Biochemist: The target is methylmalonyl-CoA epimerase from Alphaproteobacteria, possibly just one domain: MDNKKVNHIAIAVPNIEKAALSWEKALGMEKSEIMILKDHGVKVVFLEFANLKIELLEPLNNESPITKFLKKNPKGGIHHICFEIKNIRDTIKVLKEKKINILGDGNPKNGAHEKPVIFLHPNDLSGTLVELEET

The starting binder is a nanobody: EVQLQESGGGLVQAGGSLRLSCAASGRTDDIDAVGWFRQAPGKEREFVAEINELYDRTYYADSVKGRFTISRDNAKNTVYLQMNSLKPEDTAVYYCAAIGDDTSDYSYWGQGTQVTVSS

Folding the sequences together gives this model.
């Protein structure tokens, strides 16, 4: 088994420009430009660390998949953690053997980075939403 | 203080489709997840599908993956279960249920709606 690497920690925020400035001020980081991901219903800014990215997410509209999260967490908060994997089909096979629940229809979808991803049910991981992204 | 009302059950031929509705009322902002369960005569109630309101994500029992779809209309506070390619084994009373923000388990239940799939 390879050493799994964290790709990013996603943080939902009510205002991405304000959040990006606060993170830059606190930690002295270089932020990316704002990206609009219409298919995912969010604006995104990346903050690059040496060993992972922080991904700030703002909803594009009231239909965004993160809108309800922010309603319950109006100042923002950690939304999910993404780990990198080498082979998503092999990983799905192992997860099913271990009875770990995969969200959606159980099949990979293209993530924000145009890579195959799956999400794991938070009940299996201490209430934490986990994304697995093929690299 | 969440009330759930199912509708859309009925009799359908094998291979057919039905859409169940679960209308929520009361303190709907306190709902963390909505799910569908079913119980056939002489069997225990089993999980069918869930929509997690917090993460806007879905989850399905293996027996229904690819045939059933759970969805939500936020404007109507209604969760739907679209059931396609129905089999006689899908015959059951279907219950809508919800997890409130004050519990970690399904604590709010509807009264159930009968689905009968004839061969």
């Amino acid at each position: 088994m390879d050493n799994k690497k964290v790709n990013h920690i996603a943080i939902a925020v009510p205002n991405i420009e304000k959040a990006a400035l606060s993170w830059e001020k606190a930690l002295g980081m270089e932020k990316s430009e704002i990206m609009i991901l219409k298919d995912h219903g969010v604006k995104v800014v990346f903050l690059e660390f040496a060993n992972l990215k922080i991904e700030l997410l703002e909803p594009l509209n009231n239909e965004s998949p993160i809108t309800k999260f922010l309603k319950k967490n109006p100042k923002g908060g950690i939304h999910h953690i993404c780990f990198e994997i080498k082979n998503i089909r092999d990983t799905i096979k192992v997860l099913k053997e271990k009875k770990i629940n995969i969200l959606g229809d159980g099949n990979p979808k293209n993530g924000a980075h145009e890579k195959p991803v799956i999400f794991l049910h938070p009940n299996d991981l201490s209430g934490t939403l986990v994304e697995l992204e093929e690299t | 203080e969440v009330q759930l009302q199912e509708s859309g059950g009925g009799l359908v031929q094998a291979g057919g489709s039905l859409r169940l509705s679960c209308a929520a009322s009361g303190r709907t902002d306190d709902i963390d997840a909505v799910g569908w369960f079913r119980q056939a005569p002489g069997k225990e109630r089993e999980f069918v599908a869930e929509i997690n309101e917090l993460y806007d994500r879905t989850y399905y029992a293996d027996s229904v993956k690819g045939r059933f779809t759970i969805s939500r209309d936020n404007a109507k506070n209604t969760v739907y279960l679209q059931m396609n390619s129905l089999k006689p084994e899908d015959t059951a009373v279907y219950y809508c249920a919800a997890i409130g923000d004050d519990t970690s388990d399904y604590s709010y239940w509807g009264q159930g709606t009968q689905v009968t799939v004839s061969s």

Where is the site?

Structural biologist: It spans the target's helical K68, F69, K72 and P122, strand residues H79 and F119, and loop residues including P65, N101 to D105, H121 and L129. Every structure and outcome here is computed, and none comes from an assay. Numbering is sequential along each chain, with no antibody scheme, and mutations are always in the binder.

Biochemist: What does I31->Y + Y55->L do, in CDR1 and CDR2?

Structural biologist: The starting binder cannot be placed reliably, so its residues have no known partners. Predicted affinity is lower, and the placement stays uncertain.

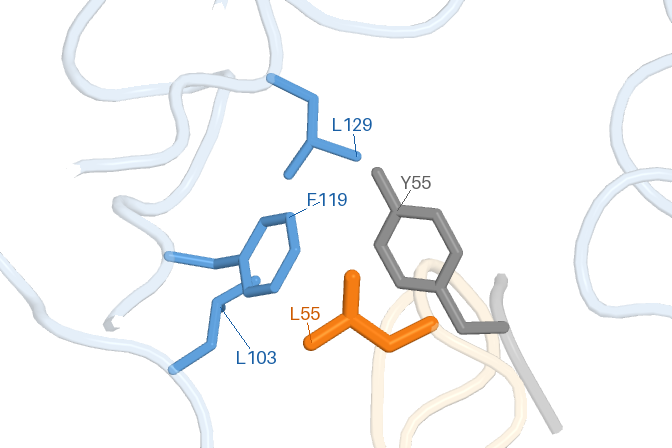
Y55->L near target L103, F119 and L129, with the old binder laid onto the new pose; old side chains are gray, new ones orange and target residues blue. The close-ups each come from a single predicted structure, whose polar contacts are dashed; the text follows the consensus of the predictions, so the two can differ.

Biochemist: And T58->A, in CDR2?

Structural biologist: It comes out about level in the prediction and is not kept. A58 makes a backbone-to-backbone hydrogen bond with target G104, which needs no particular side chain.

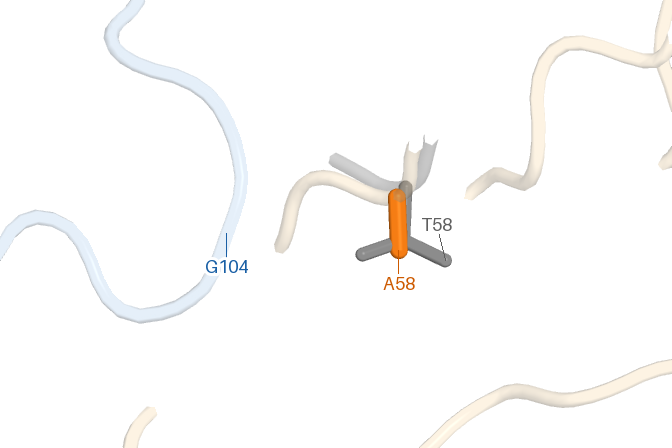
T58->A beside target G104.

Biochemist: What about D30->W + T58->Q + Y59->Q?

Structural biologist: This design is less likely to bind, by the model. It has no dependable pose to show which mutation matters.

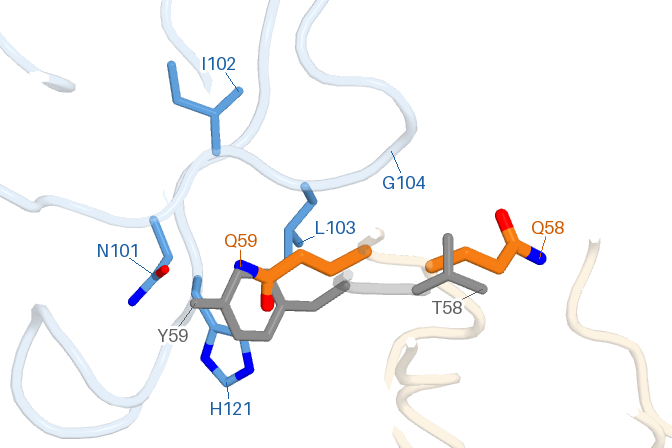
Y59->Q and T58->Q with target N101 to G104 and H121.

Biochemist: Suppose CDR2 takes D56->T + T58->Y + Y59->W.

Structural biologist: That is a predicted loss. Removing a charge and adding aromatic bulk leaves the binder's position unresolved.

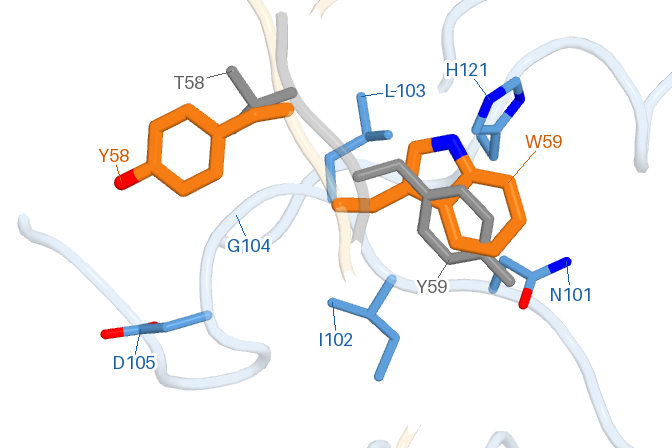
Y59->W and T58->Y with target N101 to D105 and H121.

Biochemist: How does R57->G fare, in the same loop?

Structural biologist: It comes out behind in the prediction, again without a settled pose. Glycine offers no side chain to bury and may loosen the loop.

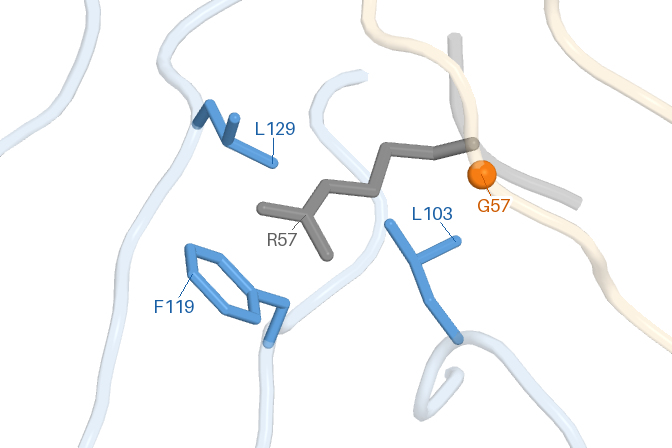
R57->G near target L103, F119 and L129.

Biochemist: And D30->T + Y55->L + T58->Q?

Structural biologist: Predicted affinity is lower, with no trustworthy contacts to explain it. The starting binder remains the incumbent, our best design so far.

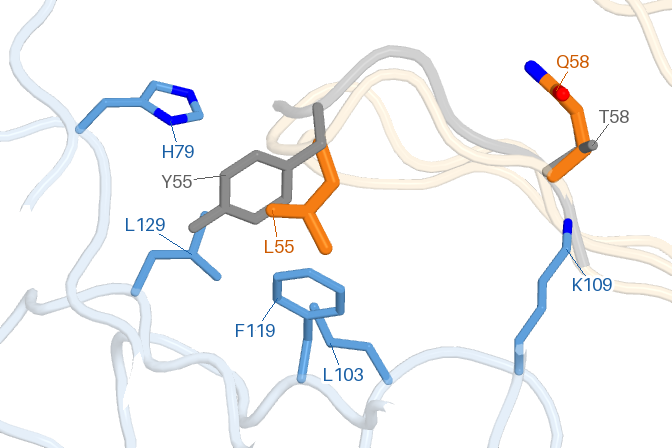
Y55->L and T58->Q near target H79, L103, K109, F119 and L129, with the old binder laid onto the new pose.

Biochemist: What happens with R57->M?

Structural biologist: The arginine has no defined partner. Replacing it gives a predicted gain, and this becomes the incumbent. The binder now takes a definite pose, with M57 against target L103, F119 and L129. That hydrophobic patch probably welcomes a long, flexible, nonpolar side chain, whereas arginine brings a charge and glycine nothing to cover it with.

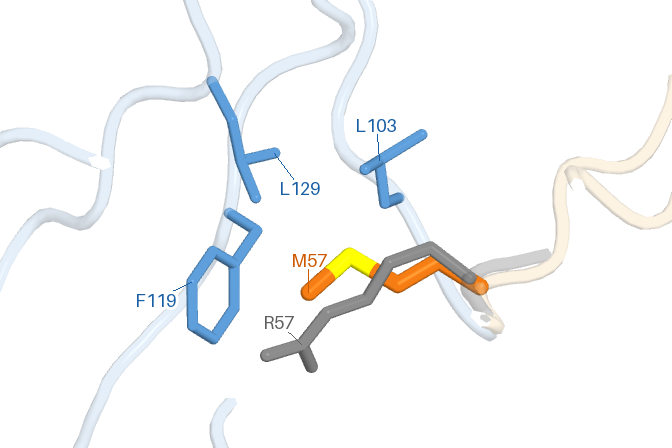
R57->M with target L103, F119 and L129.

Biochemist: On that background, what does L54->I do in CDR2?

Structural biologist: L54 rests against F69 and K72 on a target helix. The design comes out ahead in the prediction and is carried forward. I54 keeps those partners and also reaches K68. Elsewhere, binder D101 in CDR3 gains a salt bridge to target K72, while binder D29 loses one to target K71. Branching nearer the backbone may seat the loop differently, so the benefit need not be purely local.

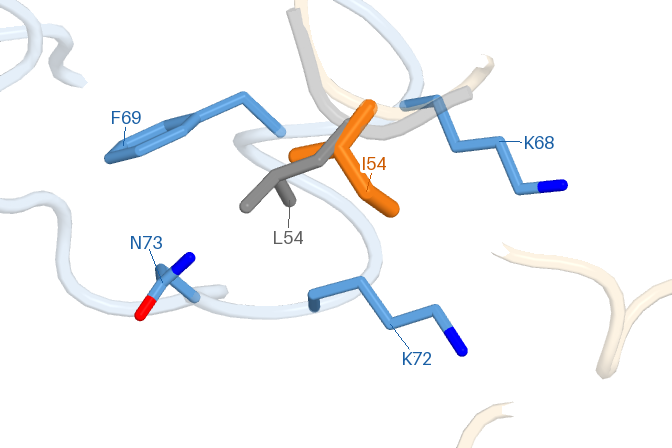
L54->I with target K68, F69, K72 and N73.

Biochemist: How about its neighbours, Y55->I + D56->W?

Structural biologist: Y55 nestles among target F69, H79, P122 and L129, and D56 lies against target P65. Predicted affinity is far lower, and the pose is no longer dependable. Isoleucine may not fill the ring's space, or tryptophan may crowd P65; this design cannot separate the two.

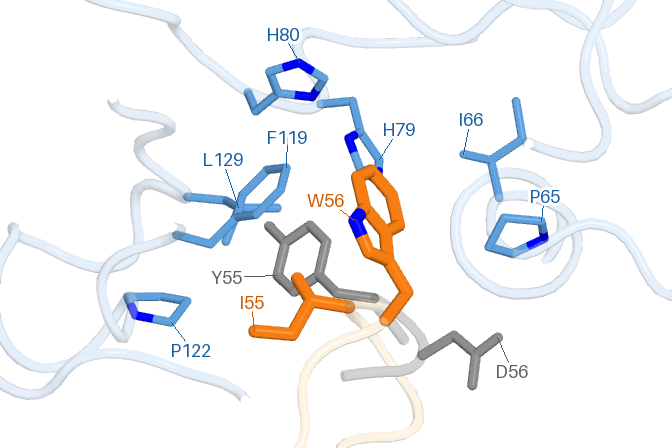
Y55->I and D56->W near target P65, H79, F119, P122 and L129, with the variant laid onto the earlier design's pose.

Biochemist: And T28->I, in CDR1?

Structural biologist: T28 only grazes target K68. The prediction is essentially unchanged, so the incumbent stays. I28 makes no consistent contact, which suggests that extra hydrophobic surface has nothing to meet here.

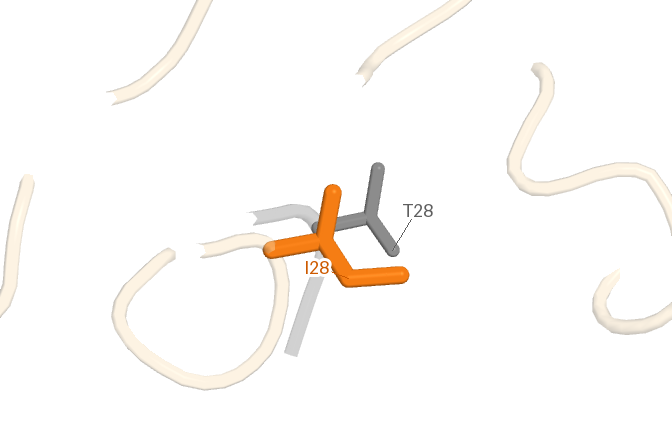
T28->I, with no target residue close enough to draw.

Biochemist: What about Y55->P?

Structural biologist: This replaces only the tyrosine lying among target F69, H79, P122 and L129. The result is a large predicted loss, with no reliable placement. Proline removes the broad ring and also constrains the backbone, and either could be costly. Leucine and isoleucine here also appear in losing designs, though always alongside other mutations.

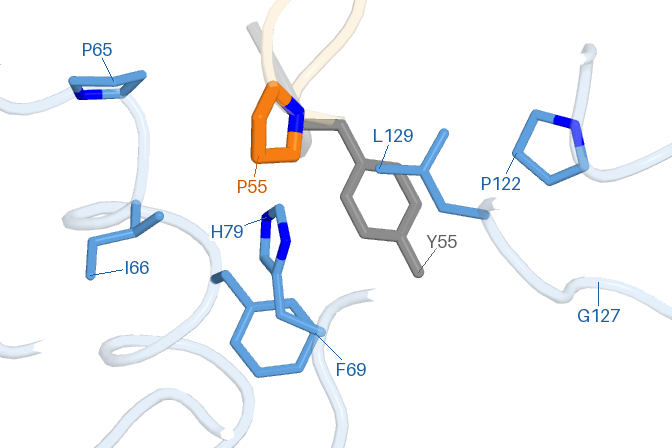
Y55->P near target P65, F69, H79, P122 and L129, with the variant laid onto the earlier design's pose.

Biochemist: How does E53->Q + Y59->F compare, both in CDR2?

Structural biologist: E53 leans on target K68. Y59 hydrogen-bonds to target N101 and lies against it, L103 and H121. The new design is more likely to bind, by the model, and takes over as incumbent. Q53 merely brushes K68, while F59 keeps the ring's partners without the hydrogen bond. That bond looks dispensable, although neither mutation can claim the gain alone.

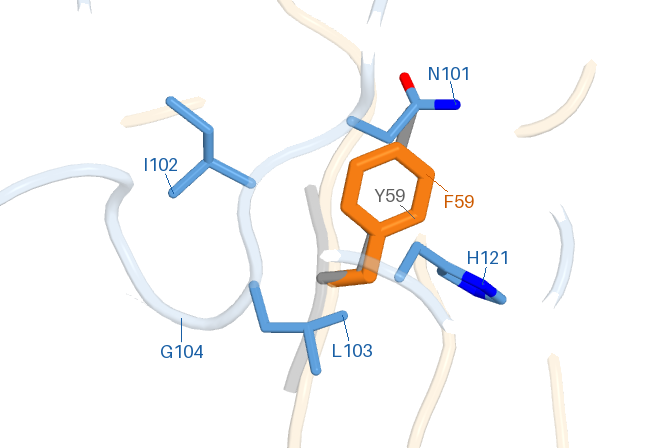
Y59->F with target N101 to G104 and H121.

Biochemist: Then M57->L + T58->I + G100->L?

Structural biologist: M57 covers target L103, F119 and L129, T58 pairs its backbone with target G104, and G100 in CDR3 has no lasting contact. The design comes out far behind in the prediction, and its pose becomes uncertain. Branched leucine may fit the patch less well than methionine, but added bulk at 58 or 100 could equally disturb the loops.

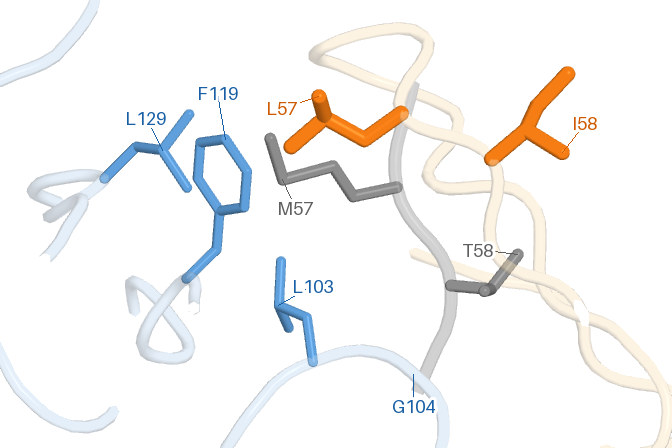
M57->L and T58->I with target L103, G104, F119 and L129.

Biochemist: What of D32->N + A33->V + Q53->E, which restores the glutamate?

Structural biologist: In CDR1, D32 forms a salt bridge with target K72 and A33 has no regular partner, while Q53 just brushes target K68. Predicted affinity is higher, and all three are kept. E53 now forms a salt bridge with K68, N32 only skims K72, and V33 stays clear of the target. One salt bridge is traded for another, so the contacts do not fully explain the gain. The new bridge may be better placed, or valine may brace the loop.

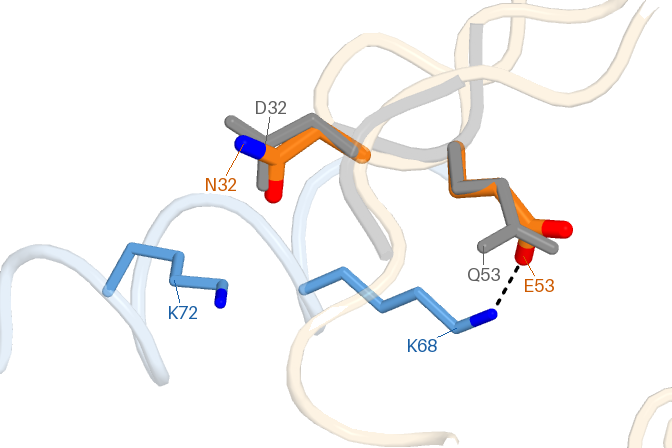
D32->N and Q53->E with target K68 and K72.

Biochemist: And E53->W + M57->V + F59->Y?

Structural biologist: E53 holds that bridge to target K68, M57 covers the hydrophobic patch, and F59 lies along target N101, I102, L103 and H121. This design is much less likely to bind, by the model. W53 scarcely reaches K68, and V57 retains L103 but loses F119 and L129. Y59 regains the hydrogen bond to N101 but loses I102. The missing charge and the shorter reach at 57 are plausible causes, though neither is isolated.

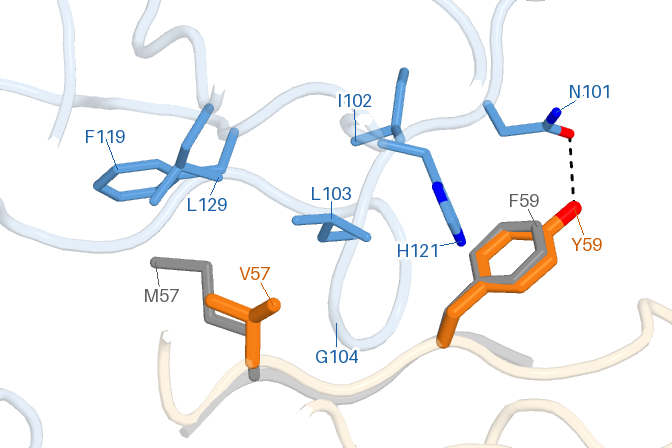
F59->Y and M57->V with target N101 to G104, F119, H121 and L129.

Biochemist: What does N32->G + E53->P do?

Structural biologist: N32 lightly touches target K72, and E53 pairs with target K68. There is a large predicted loss, and the binder cannot be placed with confidence. Proline cannot make the salt bridge, and both mutations could reshape their loops, glycine by loosening and proline by stiffening.

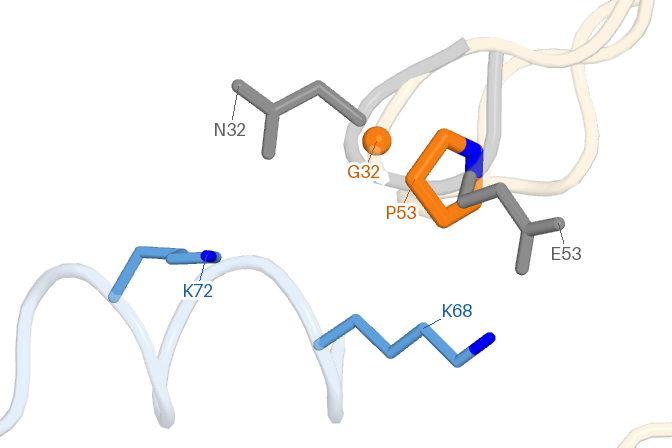
E53->P and N32->G near target K68 and K72, with the variant laid onto the earlier design's pose.

Biochemist: And F59->E?

Structural biologist: The ring sits against target N101, I102, L103 and H121. With glutamate, predicted affinity is far lower and the pose dissolves into uncertainty. Both tyrosine and phenylalanine can lie along this surface, so it probably needs a flat, uncharged side chain; a carboxylate covers less and is costly to strip of water.

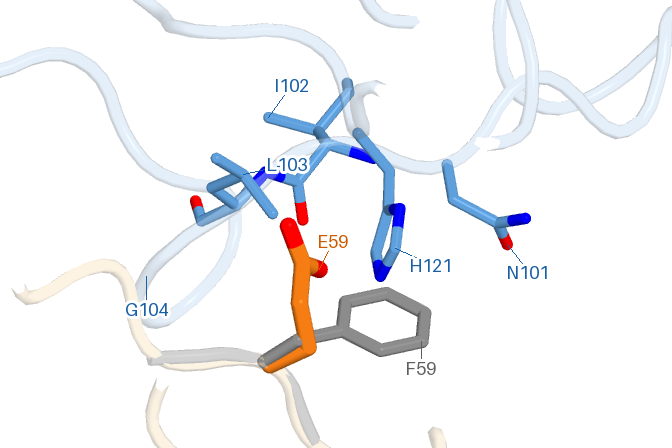
F59->E near target N101 to G104 and H121, with the variant laid onto the earlier design's pose.

Biochemist: Which design is best overall?

Structural biologist: The one carrying D32->N + A33->V + L54->I + R57->M + Y59->F: EVQLQESGGGLVQAGGSLRLSCAASGRTDDINVVGWFRQAPGKEREFVAEINEIYDMTFYADSVKGRFTISRDNAKNTVYLQMNSLKPEDTAVYYCAAIGDDTSDYSYWGQGTQVTVSS

It comes out far ahead of the start in the prediction, although confidence in its interface is only moderate and real binding is unknown.

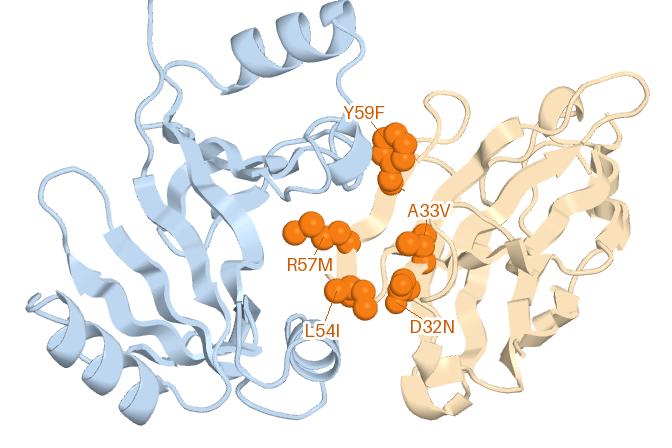
The final complex, with the target pale blue, the binder pale orange and side chains that differ from the start as orange spheres.

Biochemist: So what does this target want from a binder?

Structural biologist: The predictions favor an interface carried by CDR2. Position 57 wants a long, flexible hydrophobe across target L103, F119 and L129. Position 54 does better with isoleucine than leucine against target F69 and K72. Aromatic rings suit 55, against target F69, H79 and L129, and 59, along target N101 to L103 and H121. The binder's backbone at 58 pairs with target G104, and alanine serves about as well as threonine there in the starting design.

Around that core, the favored design answers the target's lysines with acids: binder E53 meets K68 and binder D101 meets K72. Binder E50, N74 and D29 add hydrogen bonds to target H121, K68 and K72, respectively, while the binder's framework R72 remains near the like charge of target K68.

The predictions argue against proline at 55, a negative charge at 59, and arginine or glycine at 57. More tentatively, since these mutations come in groups, avoid branched residues at 57, tryptophan at 56, bulky residues at 58, and proline or tryptophan at 53.